# Exploring a minibinder interface with a fungal dioxygenase

The starting design is a 72-residue minibinder that lays its third strand alongside a strand of its target, 1,2-dihydroxy-3-keto-5-methylthiopentene dioxygenase from Marasmiaceae.

Target sequence: MRVYYCNADSDKAAPATRPVSPETLSALGLELWSRDVDDYQFMLRQAATERGFPANAVLEIFDFTLAGCHGNQTEYERTRRRFGERFAHPEDVVACVVSGEILIDFEDPLAKDASNVIRTFLTPGDLLAVPAGTIQQVFPDGNNKMAFIMNGEPGLKEIRGKQLENHPVRKNLLSNIGLE

Starting design: MSEVPAGFTPELLAAIERRIEEHYSPDDEVEVDFEPDDDDPDDFSEVVVRRRTKDTLHMVAFTRDEVEELAR

Predicted complex (target, then binder):
């Protein structure tokens, strides 16, 4: 796991990293930790329970792989381009990397320079808890699979486009972190 | 299937249904969603096909232009 500041709209690995303080992550409601990937089901269930998710919340695996696209390179690239655009989840999510590697960029609305984003480089056994309304961009590799539990409707739904900034879930998050 | 935008014509629907039938098992659970167009809320910018095989979720997205190409 690597966590560092980078410039907005960059998917390149940053050179010499600017570290992100635990206080900054906590202020955004972002949590990141690492465990043995073989324990991912137990760890996700524990994380969901600790955060008050319903006991019947569903654990699913999201398949970012080319095999998940039946080897269709064009569809694979098309869908990856969509995830590389800004979006938020309407529900809180806990997730774990099961296979492959992924970059997840989080906008830091507390940052003085709005061009700064928090880039997370995640490998198998890395876990994250992301509050509903957190704006992110996702860059999985060709082998990436993510296990996840949503605090609400399953299926990894998304808020995108013009409604993103003004969506009630986004506004609620900004209020919770002291920005409106 | 979520609510169908007016811009998603029967021809485009038939193209997506044909794509689903050709590429996925009939035992898979398939959900079709629409991303509304930013400038015309009665139209769509993308079609998102979510498919479940047991506990595994897959997603394929098609832009409006890509759906129109499937329909030709």
């Amino acid at each position: 796991m690597r966590v560092y500041y980078c410039n907005a709209d960059s998917d390149k690995a940053a050179p010499a990293t600017r570290p992100v303080s635990p206080e900054t992550l906590s202020a955004l409601g972002l949590e990141l930790w690492s465990r043995d990937v073989d324990d991912y089901q137990f760890m996700l269930r524990q994380a969901a329970t600790e955060r008050g998710f319903p006991a019947n919340a569903v654990l699913e695996i999201f398949d970012f792989t080319l095999a998940g696209c039946h080897g269709n390179q064009t569809e694979y690239e098309r869908t990856r381009r969509r995830f590389g655009e800004r979006f938020a989840h309407p529900e809180d999510v806990v997730a774990c990397v099961v296979s492959g590697e992924i970059l997840i960029d989080f906008e830091d609305p507390l940052a003085k320079d709005a061009s700064n984003v928090i880039r997370t480089f995640l490998t198998p056994g890395d876990l994250l808890a992301v509050p509903a309304g957190t704006i992110q961009q996702v860059f999985p590799d060709g082998n990436n699979k993510m296990a996840f539990i949503m605090n609400g409707e399953p299926g990894l739904k998304e808020i995108r486009g013009k409604q993103l900034e003004n969506h009630p879930v986004r506004k609620n998050l900004l209020s919770n972190i002291g920005l409106e | 299937m979520s609510e169908v935008p007016a811009g998603f014509t029967p021809e485009l629907l038939a193209a997506i249904e044909r794509r689903i039938e050709e590429h996925y098992s009939p035992d898979d659970e398939v959900e079709v969603d629409f991303e509304p167009d930013d400038d015309d809320p009665d139209d769509f910018s993308e079609v998102v096909v979510r498919r479940r095989t047991k506990d595994t979720l897959h997603m394929v997205a098609f832009t409006r232009d890509e759906v129109e190409e499937l329909a030709r």

Binder Leu57 forms backbone hydrogen bonds with target Ile61 and Asp63, while binder Met59 rests against target Phe62 and Phe83. Around them, salt bridges reach target Glu60, Glu75, Arg78, Arg82, Lys157 and Lys162. All structures and outcomes here are a model's predictions, plausible but untested by experiment.

## 1. Glu31Ser and Ala61Gln

Binder Glu31, in strand 1, pairs with target Lys157, and binder Ala61, in strand 3, grazes target Arg78, Thr79 and Arg82. What do Glu31Ser and Ala61Gln do together?

Result: Predicted binding is greatly reduced, and the binder cannot be placed reliably. A lost salt bridge or crowding by glutamine could be responsible. The starting design stays.

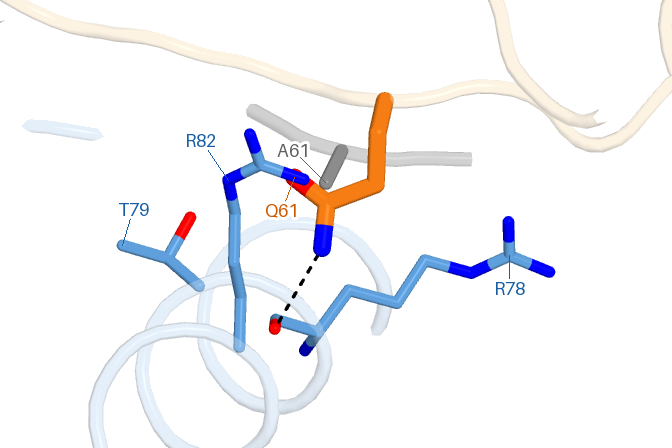
Ala61Gln near target Arg78, Thr79 and Arg82, with the old side chain gray, the new one orange and target residues blue. The close-ups each come from a single predicted structure, whose polar contacts are dashed; the discussion ignores those that don't recur across predictions.

## 2. Met59Leu

In strand 3, binder Met59 touches target Phe62 and Phe83. How does branched leucine compare?

Result: Met59Leu is predicted to be tolerated, without gain, and is not kept. Leucine retains target Phe62, loses Phe83 and adds a backbone hydrogen bond to Thr79. Either hydrophobic side chain seems adequate here.

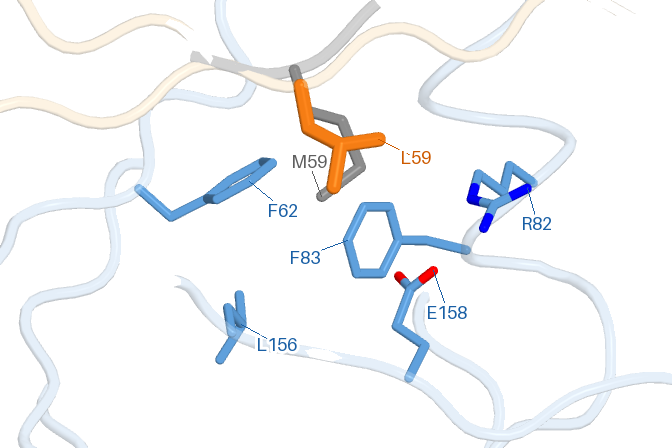
Met59Leu with target Phe62, Arg82, Phe83, Leu156 and Glu158.

## 3. Asp55Asn and Leu57Ser

Binder loop residue Asp55 bonds to target Ile61, backbone to backbone. Binder Leu57 continues that pairing and leans on target Phe62 and Gly155. What follows from Asp55Asn with Leu57Ser?

Result: The pair is strongly disfavored by the calculation and is discarded. No dependable binding arrangement emerges. Serine probably removes hydrophobic support for the paired strands, though the asparagine may also contribute.

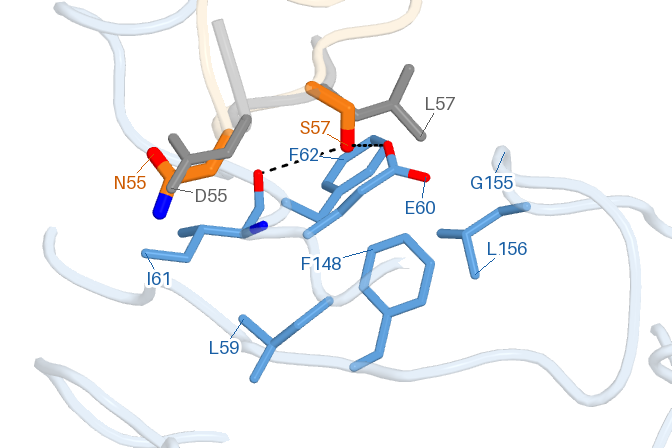
Leu57Ser and Asp55Asn near target Glu60, Ile61, Phe62 and Gly155.

## 4. Arg19Pro

Arg19, in the binder's first helix, forms a salt bridge with target Glu75. What happens with proline there?

Result: Arg19Pro is predicted to impair binding and is dropped. Proline makes no lasting target contact, and binder Asp38 loses its hydrogen bond to target Lys162. Besides removing the charge pair, proline may distort the helix because it lacks a backbone amide hydrogen.

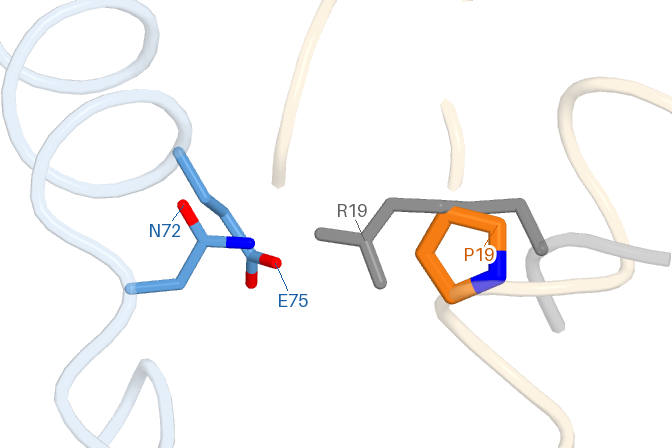
Arg19Pro beside target Asn72 and Glu75.

## 5. Phe62Glu

The binder's own Phe62, in strand 3, only brushes target Glu75 and Arg78. How does a negative charge fare here?

Result: Phe62Glu is predicted to be severely damaging and is not retained. Glutamate does form a salt bridge with target Arg78, so the contacts do not explain the loss. Perhaps the aromatic ring supports the binder's fold.

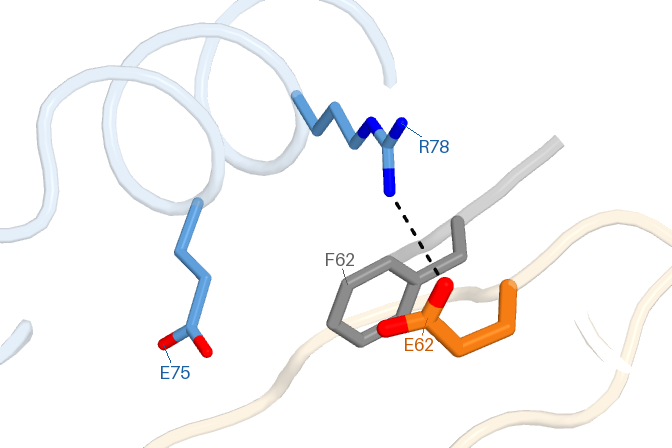
Binder Phe62Glu with target Glu75 and Arg78.

## 6. Val48Trp and Val60His

Binder Val48, in strand 2, just reaches target Arg82, while binder Val60, in strand 3, lies against target Glu75. What is the effect of Val48Trp plus Val60His?

Result: Predicted binding is sharply reduced, so the starting design remains. The model finds no convincing complex. Either ring could crowd the interface, and losing two strand-favoring valines might weaken the sheet.

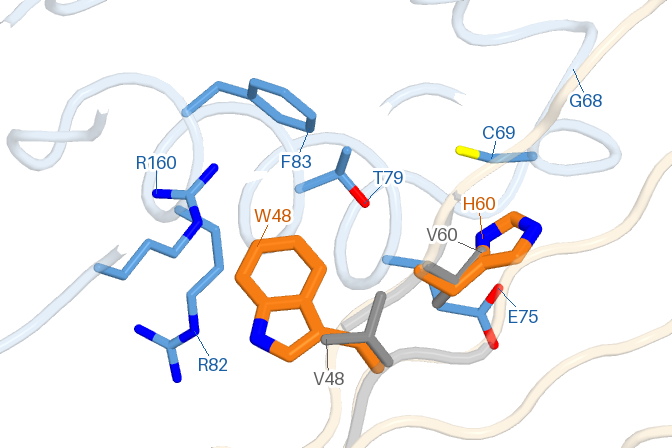
Val60His and Val48Trp near target Glu75, Thr79, Arg82 and Phe83.

## 7. Glu35Asp and Thr63Glu

Binder Glu35, in strand 1, pairs with target Arg82, whereas binder Thr63, in strand 3, has no consistent target partner. How does a design with Glu35Asp and Thr63Glu compare?

Result: The pair is predicted to improve binding, giving the best design so far. Asp35 keeps the salt bridge, Glu63 has no steady partner, and binder Leu57 gains contact with target Phe148. The shorter acid may fit better, or extra negative charge may suit the target's arginine-rich helix. Neither substitution can be credited alone.

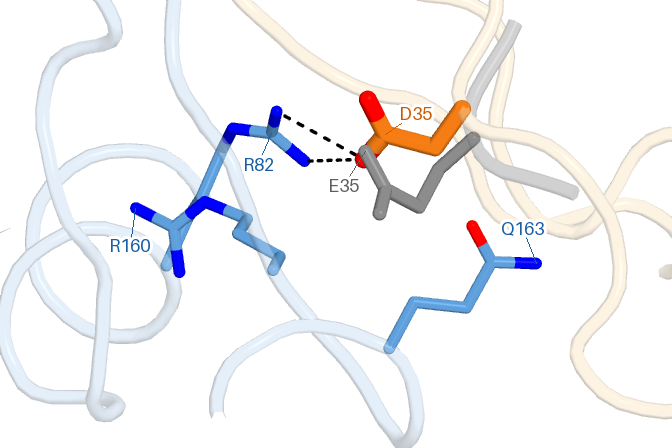
Glu35Asp with target Arg82, Arg160 and Gln163.

## 8. Asp35Ser

Binder Asp35 now holds the salt bridge to target Arg82. What does small, neutral serine change?

Result: Predicted binding is essentially unchanged, and Asp35 stays. Serine makes only glancing contact with target Arg82, while binder Met59 picks up target Leu156. This bridge appears dispensable, which argues against it as the source of the previous gain.

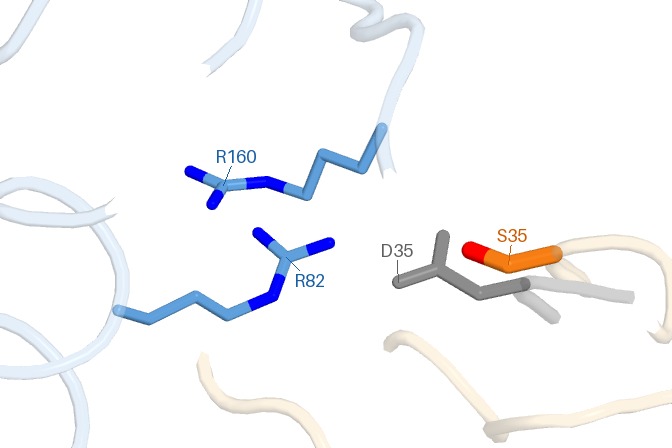
Asp35Ser beside target Arg82 and Arg160.

## 9. Thr56Ile and Leu57Met

In strand 3, binder Thr56 skims target Ile61 and Asp63. Binder Leu57 bonds to their backbones and nestles against target Phe62, Phe148 and Gly155. What do Thr56Ile and Leu57Met bring?

Result: This design is disfavored by the calculation and set aside. Ile56 remains peripheral, and Met57 keeps leucine's contacts while adding target Leu156. However, binder His58 loses target Asp63, and binder Phe62 loses target Arg78. The pair may shift the strand unfavorably.

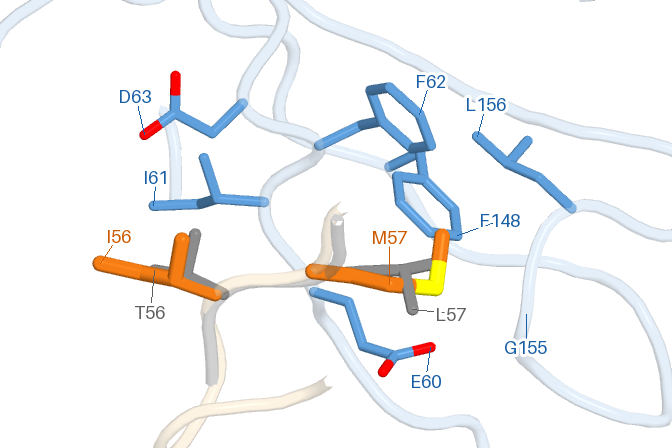
Leu57Met and Thr56Ile with target Ile61, Phe62, Asp63, Phe148 and Leu156.

## 10. Asp38Asn and Leu57Asp

Binder loop residue Asp38 touches target Lys162 and hydrogen-bonds to its backbone. Binder Leu57 sits against target Phe62, Phe148 and Gly155. How do Asp38Asn and Leu57Asp fare?

Result: They are predicted to impair binding severely, and neither is kept. The binder's placement becomes uncertain. Burying a charge against aromatic rings is a likely cost, consistent with design 3, although neither design changes Leu57 alone.

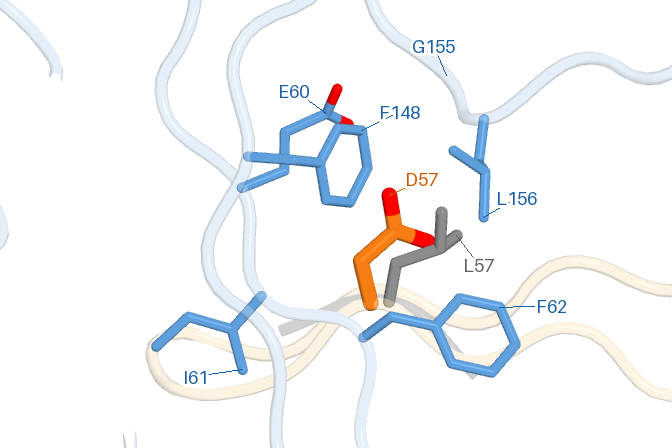
Leu57Asp near target Glu60, Phe62, Phe148 and Gly155.

## 11. Arg51Tyr and Glu66Asp

Binder Arg51, in strand 2, hydrogen-bonds to the backbone of target Gly68. Binder Glu66, in helix 2, pairs with target Arg78. What comes of Arg51Tyr with Glu66Asp?

Result: Predicted binding is reduced, leaving design 7 the best design so far. Asp66 preserves the salt bridge, but Tyr51 loses the hydrogen bond, and binder His58 no longer rests on target Gly68. A looser hold on that loop is plausible, though the shorter acid may matter too.

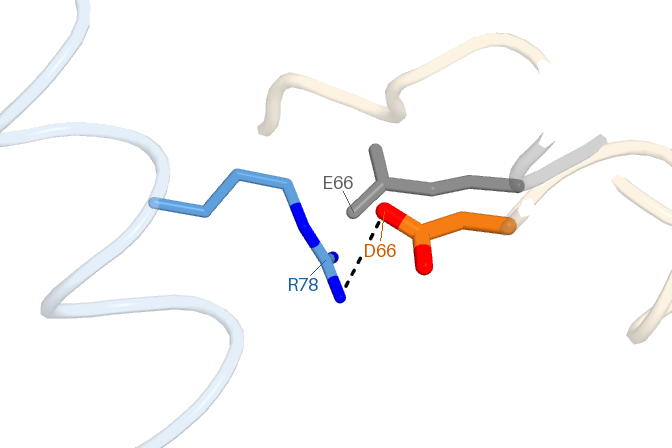
Glu66Asp beside target Arg78.

## 12. Arg19Tyr

Binder Arg19 pairs with target Glu75 but also lies near positively charged target Arg78. What happens when tyrosine takes this helical position?

Result: Arg19Tyr is predicted to be advantageous and is carried forward. Tyrosine hydrogen-bonds to target Asn72 and Glu75 and lies against the latter. Binder Tyr24 and Val60 gain contacts with target Glu75 and Arg78, respectively. Tyrosine probably relieves repulsion while, unlike proline, preserving both the helix and a polar contact.

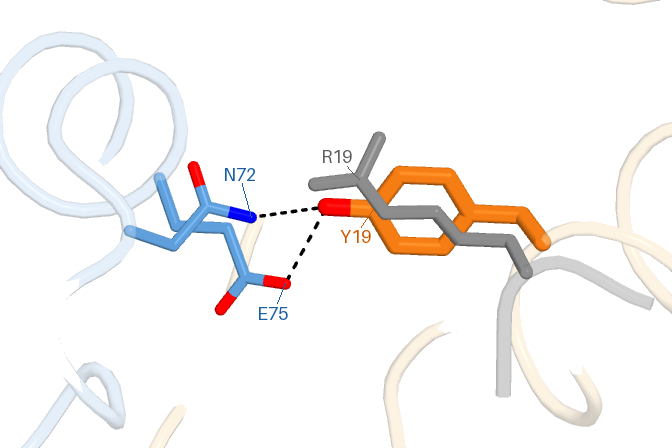
Arg19Tyr with target Asn72 and Glu75.

## 13. Ile20Val and Glu46Asp

Binder Ile20, in helix 1, has no regular target contact. Binder Glu46, in strand 2, pairs with target Arg82 near the like-charged target Glu85. What does shortening both, through Ile20Val and Glu46Asp, do?

Result: Predicted binding is about the same, so design 12 stays. Val20 remains off the interface, and Asp46 scarcely reaches target Arg82. Reduced repulsion may offset the lost salt bridge.

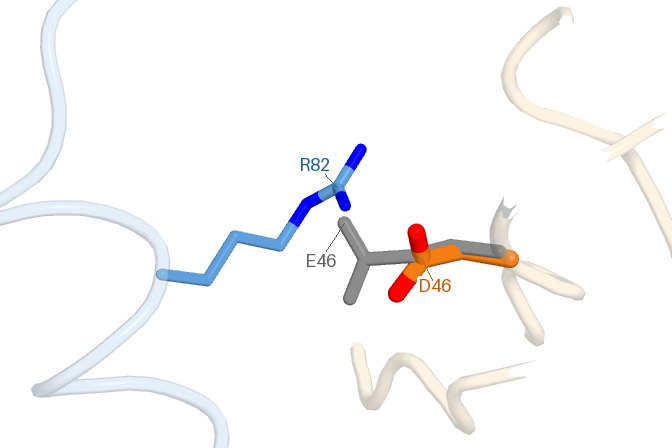
Glu46Asp beside target Arg82.

## 14. Asp39Glu and Ala61Leu

Binder loop residue Asp39 forms a salt bridge with target Lys162, and binder Ala61 now sits against target Arg82. How does the design respond to Asp39Glu and Ala61Leu?

Result: The pair is predicted to be highly damaging and is discarded. Glu39 loses the bridge, while Leu61 still touches target Arg82. Together with design 1, this hints at limited room at binder position 61, but both designs also sacrifice a salt bridge.

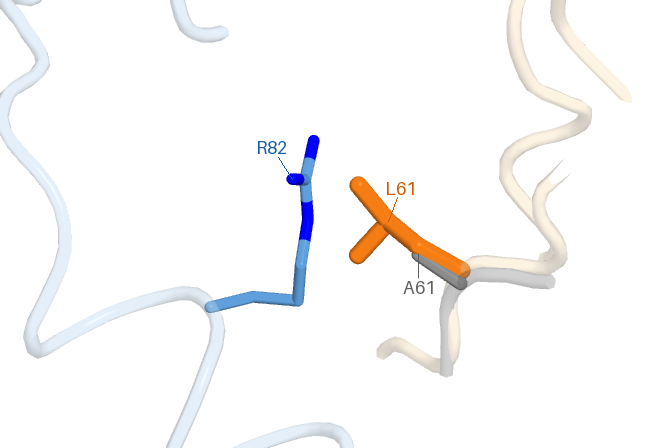
Ala61Leu with target Arg82.

## 15. Glu46Pro

Binder Glu46 still bridges to target Arg82, close to target Glu85. What does proline do in this strand?

Result: Glu46Pro is predicted to impair binding and is dropped. Proline hardly meets target Arg82, and binder Asp38 releases target Lys162, though binder Asp37 gains a bridge to it. Since design 13 tolerates losing the Arg82 bridge, backbone distortion is the likelier cause.

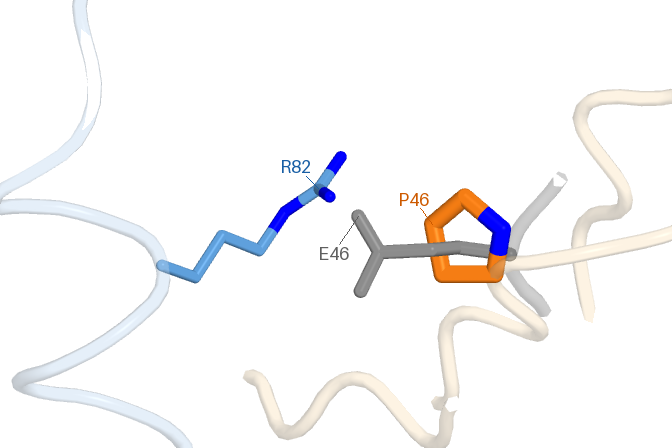
Glu46Pro near target Arg82.

## 16. Thr56Gly and Glu63Thr

Binder Thr56 lightly contacts target Ile61 and Asp63, and binder Glu63 now pairs with target Arg81. What follows from Thr56Gly and the reversion Glu63Thr?

Result: The pair is favored by the calculation and is kept. Gly56 grazes target Ile61, Thr63 gives up the salt bridge, and binder Tyr19 and Glu31 lose contacts. Meanwhile, binder Arg51 gains a bridge to target Glu75, and binder Val48 and Leu57 settle against target Arg82 and Glu60, respectively. Glycine may let the strand seat differently, but its effect is not isolated.

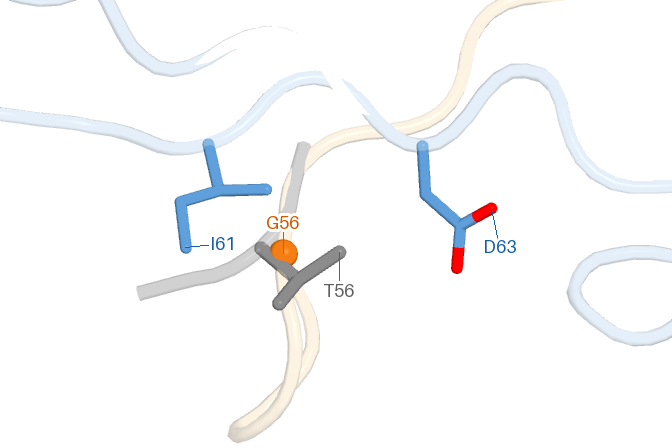
Thr56Gly with target Ile61 and Asp63.

## What the target wants from a binder

Design 16 is the best overall, with predicted binding greatly improved over the start and a confidently modelled interface. It carries Arg19Tyr, Glu35Asp and Thr56Gly.

Final design: MSEVPAGFTPELLAAIERYIEEHYSPDDEVEVDFDPDDDDPDDFSEVVVRRRTKDGLHMVAFTRDEVEELAR

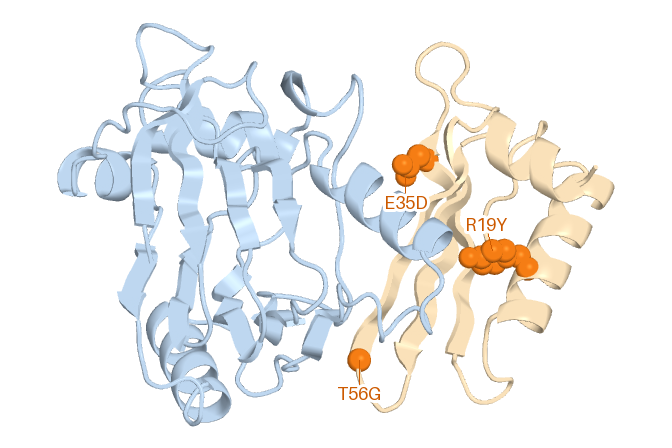
The whole final complex, with the target pale blue, the binder pale orange and side chains that differ from the start as orange spheres.

The predictions favor a binder strand paired with target Ile61 and Asp63, presenting hydrophobic side chains to target Phe62, Phe83 and Phe148. Leucine suits binder position 57, and methionine or leucine suits 59. Nearby, binder Arg51 and His58 hold the backbone of target Gly68. The clearest single gain comes from tyrosine at binder position 19, which engages target Glu75 without bringing positive charge near Arg78.

Binder acids at 38, 39 and 66 complement target Lys162 and Arg78, whereas the bridges from binder positions 35 and 46 appear individually dispensable. The calculations favor keeping binder Phe62 and disfavor proline at 19 or 46. With less certainty, because these substitutions come in pairs, they favor glycine at binder position 56 and argue against polar residues at 57 and bulkier ones at 48, 60 and 61.